Designing a minibinder against an SprT-like protein

The target is an SprT-like domain-containing protein from Planctomycetota, and the sequence used here may represent a single domain of it.

Target sequence: MTWQQSKNKAVYKKSNSIKDTLFKPNKTTMMYAKRLLISADAAERQVLGQKLLNEISQSLSIPPPQLNVYDKRQNHSLKDGKLMKKTYGTYKAGNITINNKTAIRQTVVAPKTFLDTLIHEFMHHYDYEVLKLPSSLHTAGFYYRLGDIMKKLIR

The binding site is largely helical. It includes Y12 and N16 near the target's N terminus, D116, H120 and E121 further along, and the stretch from H138 to Y144, with a loop contributing Y88.

The starting design is a minibinder of 93 residues: MKKYKLVAKVHKVIDEDGEPWYKQKLGRYDEEKKKFVELSKPMKVYPSDVVESAINFFGSEFPDVDDDDDIDFYLGDNPKPYTKEEFEKLLEQ

Co-folded model of the target and the binder:
């Protein structure tokens, strides 16, 4: 086992051992989530999404990530007219980017999909800022924590 | 010699705009007793994360499991499993 493989196993173990988040919902976070669940416009989603992330981050005593929502297609690749890959959103160094139109149909991303994507990318921020993980790997623990925040937002 | 098989049961979930997500359950299968034991609750995962999340889960739950260990991936009601490599190619389409 190489040093990198050994380091990754330690990160897996820590990530998988933490199934809940420290997030404490309140009326404000539930209200922003509710409004996002009926939203469509990219500018509106950027404003409401940023407000939601600010409230969650304040609850966790961490700096909020920056959200950018663009009125364009999700990044994707095709081969022989078939979808090979698409990106719902990205997280890098405290910045979340979400494109508000679907890759193939070029329709406005559904509200539930947008919220799911927003919280998925925020969970990377949570892993770095709250859990102090050296990398935010897609583990079962990551998805358990994602489910925990989502449940708390949509009570 | 292992008495069980690592299994990922995966179902495609089409969202409101026709794009896929996947619901995944992870567990093990006792081949002699023909009994599946769920080790994880269902998770809604990005298509790109299905294989990664399974590997990371089993690697943390079973100290002797490595990145190359066989995991049987089942898609929907198809009774024939896919290998890790086959499933990665399938999901990239």
């Amino acid at each position: 086992m190489t040093w990198q493989q050994s380091k990754n196993k330690a990160v897996y173990k820590k990530s998988n051992s933490i199934k809940d988040t420290l997030f404490k919902p309140n009326k404000t976070t539930m209200m922003y989530a509710k409004r996002l669940l009926i939203s469509a416009d990219a500018a509106e989603r950027q404003v409401l999404g940023q407000k939601l992330l600010n409230e969650i981050s304040q609850s966790l005593s961490i700096p909020p990530p920056q959200l950018n929502v663009y009125d364009k297609r999700q990044n994707h690749s095709l081969k022989d007219g078939k979808l090979m890959k698409k990106t719902y959103g990205t997280y890098k160094a405290g910045n979340i980017t979400i494109n508000n139109k679907t890759a193939i149909r070029q329709t406005v991303v559904a509200p539930k999909t947008f919220l799911d994507t927003l919280i998925h990318e925020f969970m990377h921020h949570y892993d770095y800022e709250v859990l102090k993980l050296p990398s935010s790997l897609h583990t079962a623990g990551f998805y358990y924590r994602l489910g925990d925040i989502m449940k708390k937002l949509i009570r | 010699m292992k008495k069980y098989k690592l299994v990922a049961k995966v179902h495609k979930v089409i969202d409101e705009d026709g794009e896929p997500w996947y619901k995944q359950k992870l567990g093990r299968y006792d081949e002699e007793k023909k009994k599946f034991v769920e080790l994880s609750k269902p998770m809604k995962v990005y298509p790109s994360d299905v294989v990664e999340s399974a590997i990371n889960f089993f690697g943390s739950e079973f100290p002797d499991v490595d990145d190359d260990d066989d995991i049987d991936f089942y898609l929907g009601d198809n009774p024939k499993p896919y290998t890790k490599e086959e499933f990665e190619k399938l999901l990239e389409q």

Its first helix lies against target Y12 and H138, its fourth strand meets target Y143 and Y144, and the region from binder D15 to W21 reaches toward target K86 and T113. None of these binders has been made or assayed, and all structures and binding effects are computed. Mutations always refer to the binder, and each variant is built on, and compared with, the best design so far.

The first variant, E19K, is strongly disfavored by the calculation. Binder E19, on the second strand, forms a salt bridge with target K86. With lysine there, the binder cannot be placed reliably. Repulsion between the two positive side chains is a plausible cause, and the starting design is retained.

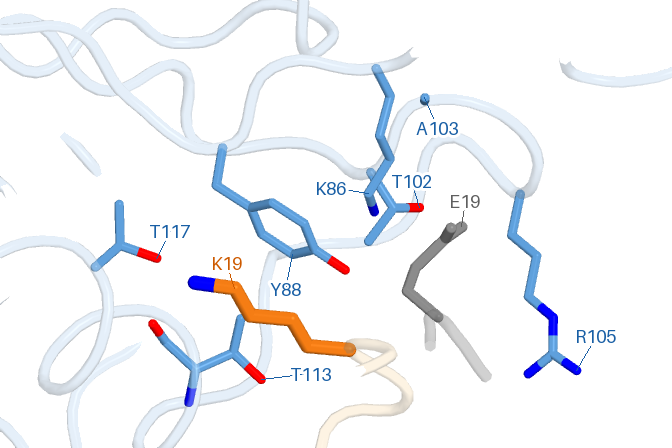
E19K laid onto the earlier pose near target K86, Y88 and T113, with the old side chain in gray, the new one in orange and target residues in blue. Throughout, dashed lines are the polar contacts of just the one model drawn; only those that persist from model to model count as bonds in the text.

With N56T+G59L, both in the first helix, the modelled interaction gets stronger. Threonine gives up the asparagine's hydrogen bonds to target Y12 and the H138 backbone but still rests against Y12 and T139. Leucine reaches target K9 and Y12, where glycine had no lasting contact. The added nonpolar surface may outweigh the lost hydrogen bonds, although the two effects cannot be separated. Both mutations are carried forward.

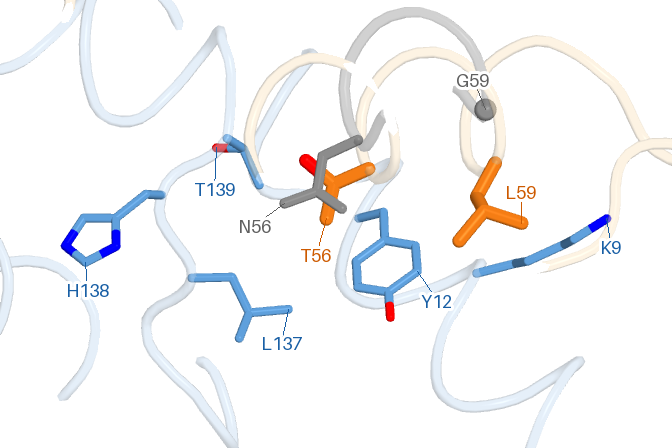
N56T+G59L beside target K9, Y12, H138 and T139.

E52S+E92V is predicted to impair binding severely. Binder E52, in the first helix, hydrogen bonds to both the side chain and the backbone of target H138, while binder E92, near the C terminus, touches target M84. The variant has no dependable bound structure and is discarded. Serine may be too short to replace the bonds to H138, but either mutation could be responsible.

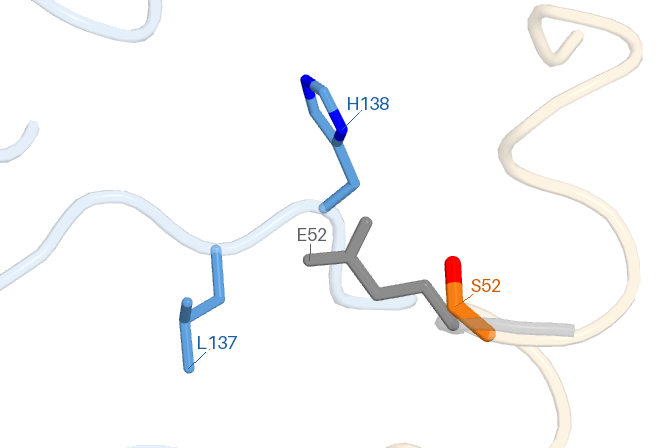
E52S beside target L137 and H138.

The variant S53I is predicted to bind much more tightly. In the first helix, serine touches target T139 and shares a backbone hydrogen bond with H138. Isoleucine lacks that bond but extends the contact to target A140 and Y143. A branched hydrocarbon probably fills the space between this methyl group and aromatic ring better than a small hydroxyl side chain does. S53I joins the best design so far.

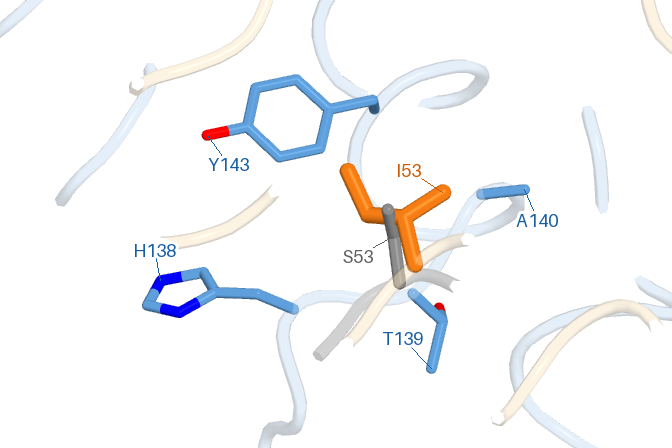
S53I among target H138, T139, A140 and Y143.

The modelled interface deteriorates with M43E+L59G. Methionine on the fourth strand covers target A140, Y143 and Y144, whereas glutamate only grazes Y143. Glycine at binder position 59 gives up the contact with target Y12, and the binder shifts on the target. Both mutations remove nonpolar contact, a likely cost that a new salt bridge between binder K44 and target D116 does not appear to repay. Neither is kept.

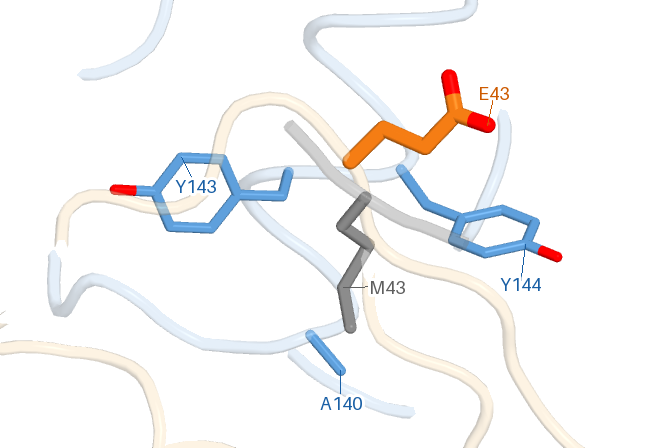
M43E beside target A140, Y143 and Y144.

V45L, also on the fourth strand, is predicted to bind far more weakly. Both valine and leucine touch target Y143, but neighboring binder Y46 loses its backbone hydrogen bond to that residue, and binder E92 leaves target M84. The longer side chain may disturb a close fit, so that even a conservative substitution is costly. Valine stays.

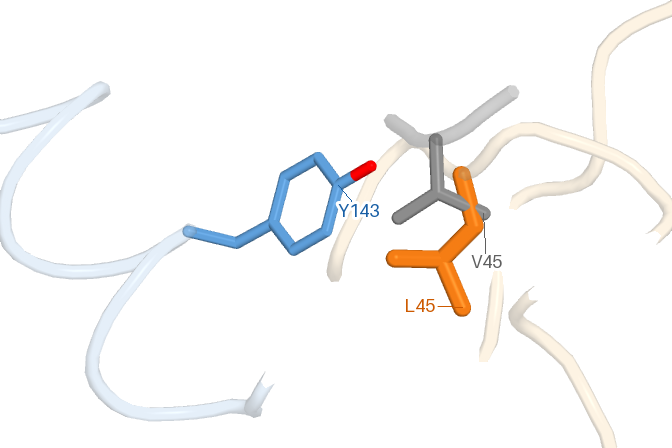
V45L beside target Y143.

K44R+V45Y is heavily disfavored by the calculation. Lysine at binder position 44 makes only glancing contact with target D116 and Y143, and arginine merely brushes Y143. Tyrosine at position 45 still meets Y143, but binder M43 loses contact with target A140. The arginine's share is unknown, yet the result agrees with V45L in suggesting little room at position 45. The variant is dropped.

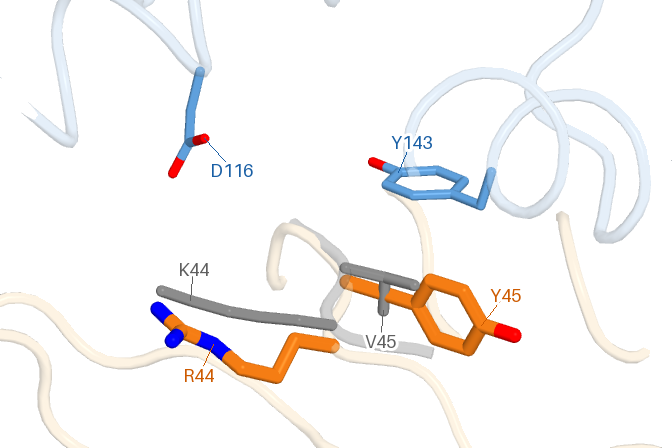
K44R+V45Y near target D116 and Y143.

With E19Q+L59S, the modelled interaction gets much weaker. Glutamine trades the salt bridge to target K86 for a hydrogen bond to its backbone and also touches Y88. Serine cannot maintain the leucine's contact with target Y12, and the binder settles in a different position. Since both ends of the interface change together, the loss cannot be assigned to the missing salt bridge. Neither mutation is adopted.

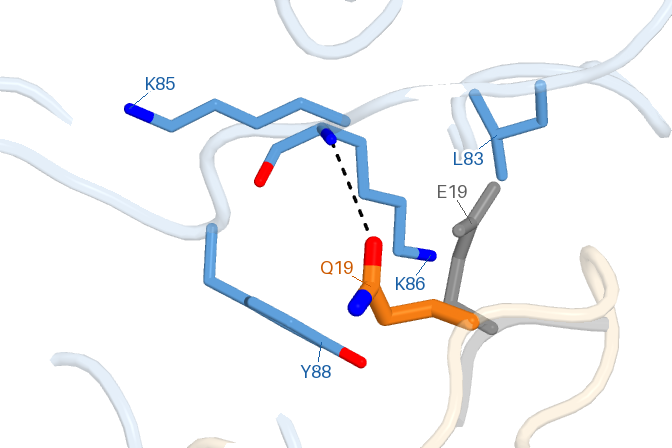
E19Q near target K86 and Y88, with the old binder laid onto the new pose.

E52N+I53Y is predicted to impair binding greatly. These adjacent helix positions previously met target H138 and the T139, A140 and Y143 surface, respectively, and the variant yields no trustworthy complex. Tyrosine may be too bulky for the space that isoleucine occupies, and the shorter, neutral asparagine may suit H138 less well than glutamate. The pair is set aside.

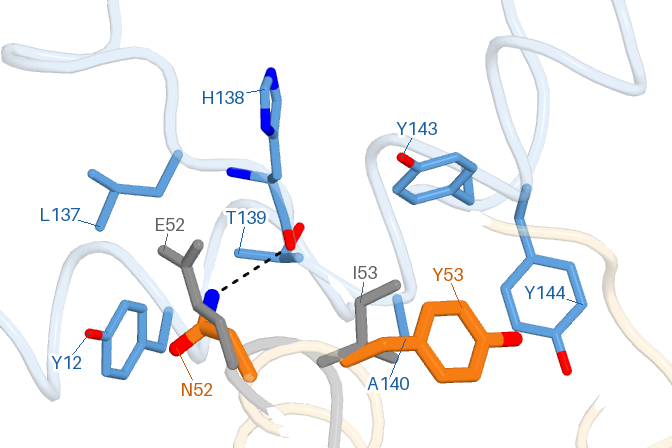
E52N+I53Y near target H138, T139, A140 and Y143.

For K41R+D49N, the modelled interface deteriorates sharply. In a binder loop, arginine preserves the lysine's contacts with target Y144, adds a salt bridge to target D20 and touches target K19. In the first helix, asparagine keeps the aspartate's hydrogen bonds to target H138 and Y143. Apart from small losses at binder E16 and D17, the contacts offer little explanation. The negative charge at position 49 may matter, but this variant does not isolate it, and both original residues remain.

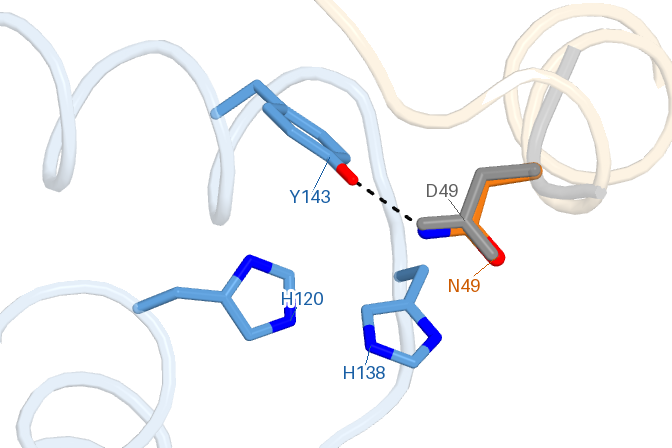
D49N among target H120, H138 and Y143.

The calculation strongly disfavors D17F+T56V. Binder D17 lies in a loop against target T102, V109 and A110, with hydrogen bonds to T113 and the A110 backbone. Binder T56 rests on target Y12. Phenylalanine brings a large ring into a polar contact, and valine removes the threonine's hydroxyl. Either might explain why no reliable binding arrangement emerges, and neither is kept.

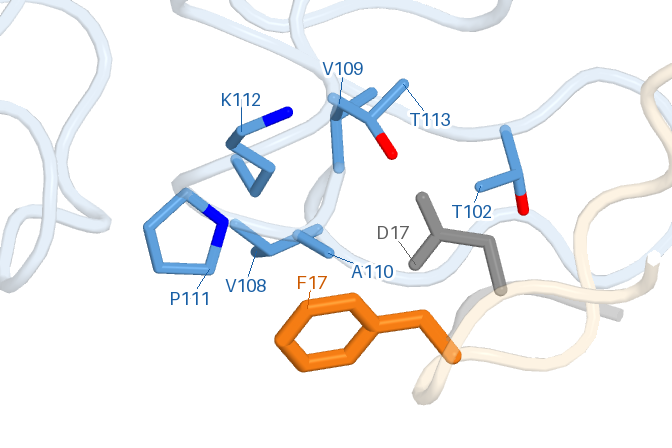
D17F near target T102, V109, A110 and T113.

With I53D+T56N, predicted binding is far weaker, and the binder's placement is again uncertain. Aspartate puts a charge where isoleucine met target T139, A140 and Y143, and burying a carboxylate there would probably be expensive. Asparagine at position 56, facing target Y12, restores a residue that the starting design accommodated. This makes I53D the likelier cause, though not a proven one. The variant is discarded.

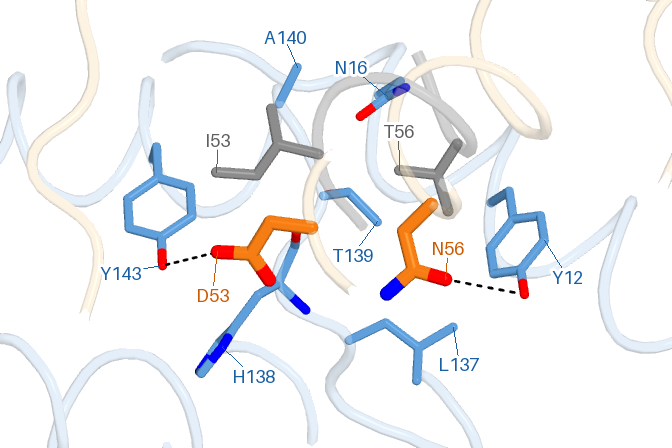
I53D+T56N near target Y12, T139, A140 and Y143.

E19M+I53V is predicted to bind more tightly. Methionine abandons the salt bridge with target K86 and lies against Y88, so that bridge is evidently dispensable in this setting. Valine preserves the isoleucine's contacts with target T139, A140 and Y143 and regains the backbone hydrogen bond to H138, perhaps because its smaller size lets the helix approach more closely. Binder E52 also recovers a hydrogen bond to H138. The gain belongs to the pair, which is carried forward.

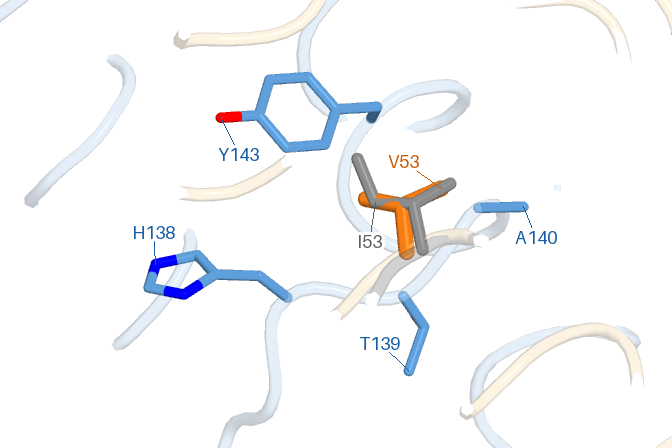
I53V among target H138, T139, A140 and Y143.

The modelled interaction gets much weaker with E52A+S60N, both in the first helix. Alanine loses all of the glutamate's contacts with target H138 and only skims W3. Serine at position 60 touches target Y12 and K13 and hydrogen bonds to N16, whereas asparagine contacts only N16, bonding to its backbone. The binder shifts, and its M19 leaves target Y88. Both mutations plausibly loosen the helix's hold, and neither is retained.

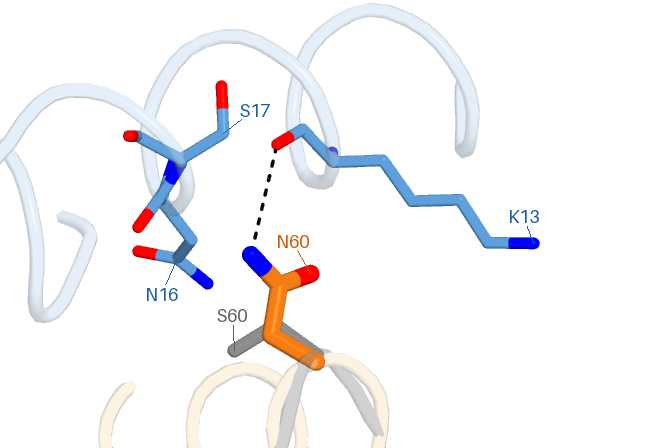
S60N near target K13 and N16, with the old binder laid onto the new pose.

D17S+Y46W is favored by the calculation. Aspartate at position 17 by now touches only target A110, and serine makes faint contact with A110, K112 and T113. In the loop after the fourth strand, tryptophan keeps the tyrosine's contacts with target Y88 and H120 and its backbone hydrogen bond to Y143, while also reaching T117. The broader ring is a reasonable explanation, although removing a negative charge near target D116 could also help. This becomes the best design so far.

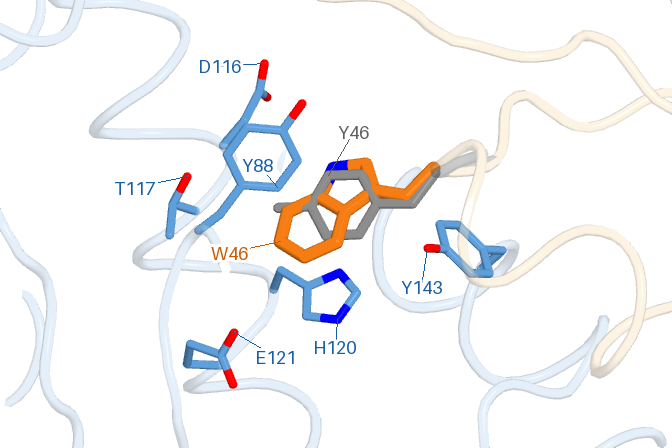
Y46W among target Y88, T117, H120 and Y143.

S17G+E52K is predicted to bind more weakly. Glycine, like serine, has only marginal contact with target A110 and T113. Lysine loses the glutamate's hydrogen bonds to target H138, binder V53 loses its backbone bond to the same residue, and binder W46 no longer reaches target T117. Because lysine's side chain cannot accept hydrogen bonds as a carboxylate does, position 52 is the more probable source of the loss. The variant is not kept.

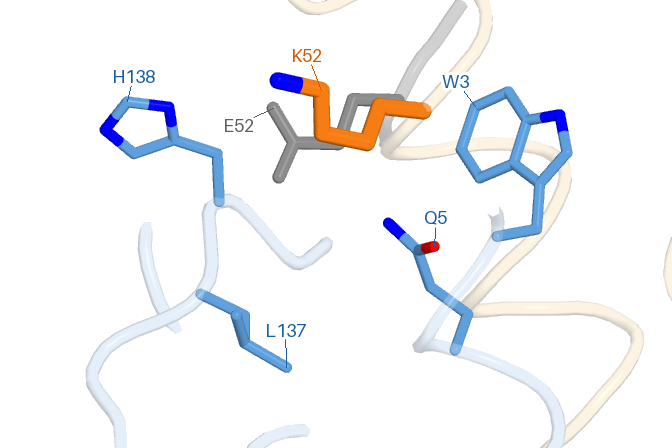
E52K near target L137 and H138.

The best design overall carries D17S+E19M+Y46W+S53V+N56T+G59L. It is predicted to bind much more tightly than the starting design, and its interface is modelled with confidence.

Final sequence: MKKYKLVAKVHKVIDESGMPWYKQKLGRYDEEKKKFVELSKPMKVWPSDVVEVAITFFLSEFPDVDDDDDIDFYLGDNPKPYTKEEFEKLLEQ

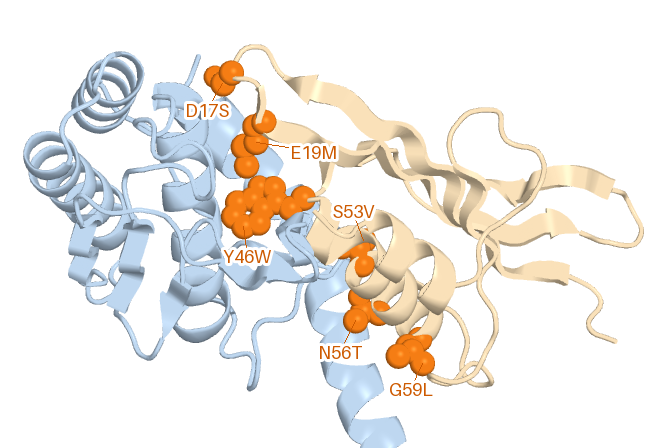
The final complex, with the target in pale blue, the binder in pale orange and the side chains that differ from the start as orange spheres.

The predictions favor a binder that covers the target's H138 to Y144 stretch with closely fitted side chains. Binder position 53 does best with a branched nonpolar residue, isoleucine or valine, against T139, A140 and Y143. Position 45 favors valine against Y143, and methionine at 43 covers A140 and Y144. Beside this nonpolar core, binder D49 and E52 hydrogen bond to target H138. Every variant replacing either is disfavored, although each also carries another mutation.

On the flanks, the favored design uses binder T56, L59 and S60 against target Y12, with S60 also bonding to N16. It places tryptophan at 46 against target Y88, T117 and H120, and methionine at 19 against Y88 and T113. These preferences rest on paired mutations and are less certain individually. The calculations argue against lysine at 19 and larger residues at 45. More tentatively, they discourage a negative charge at 43 or 53, a bulky ring at 17 or 53, and a very small residue at 59.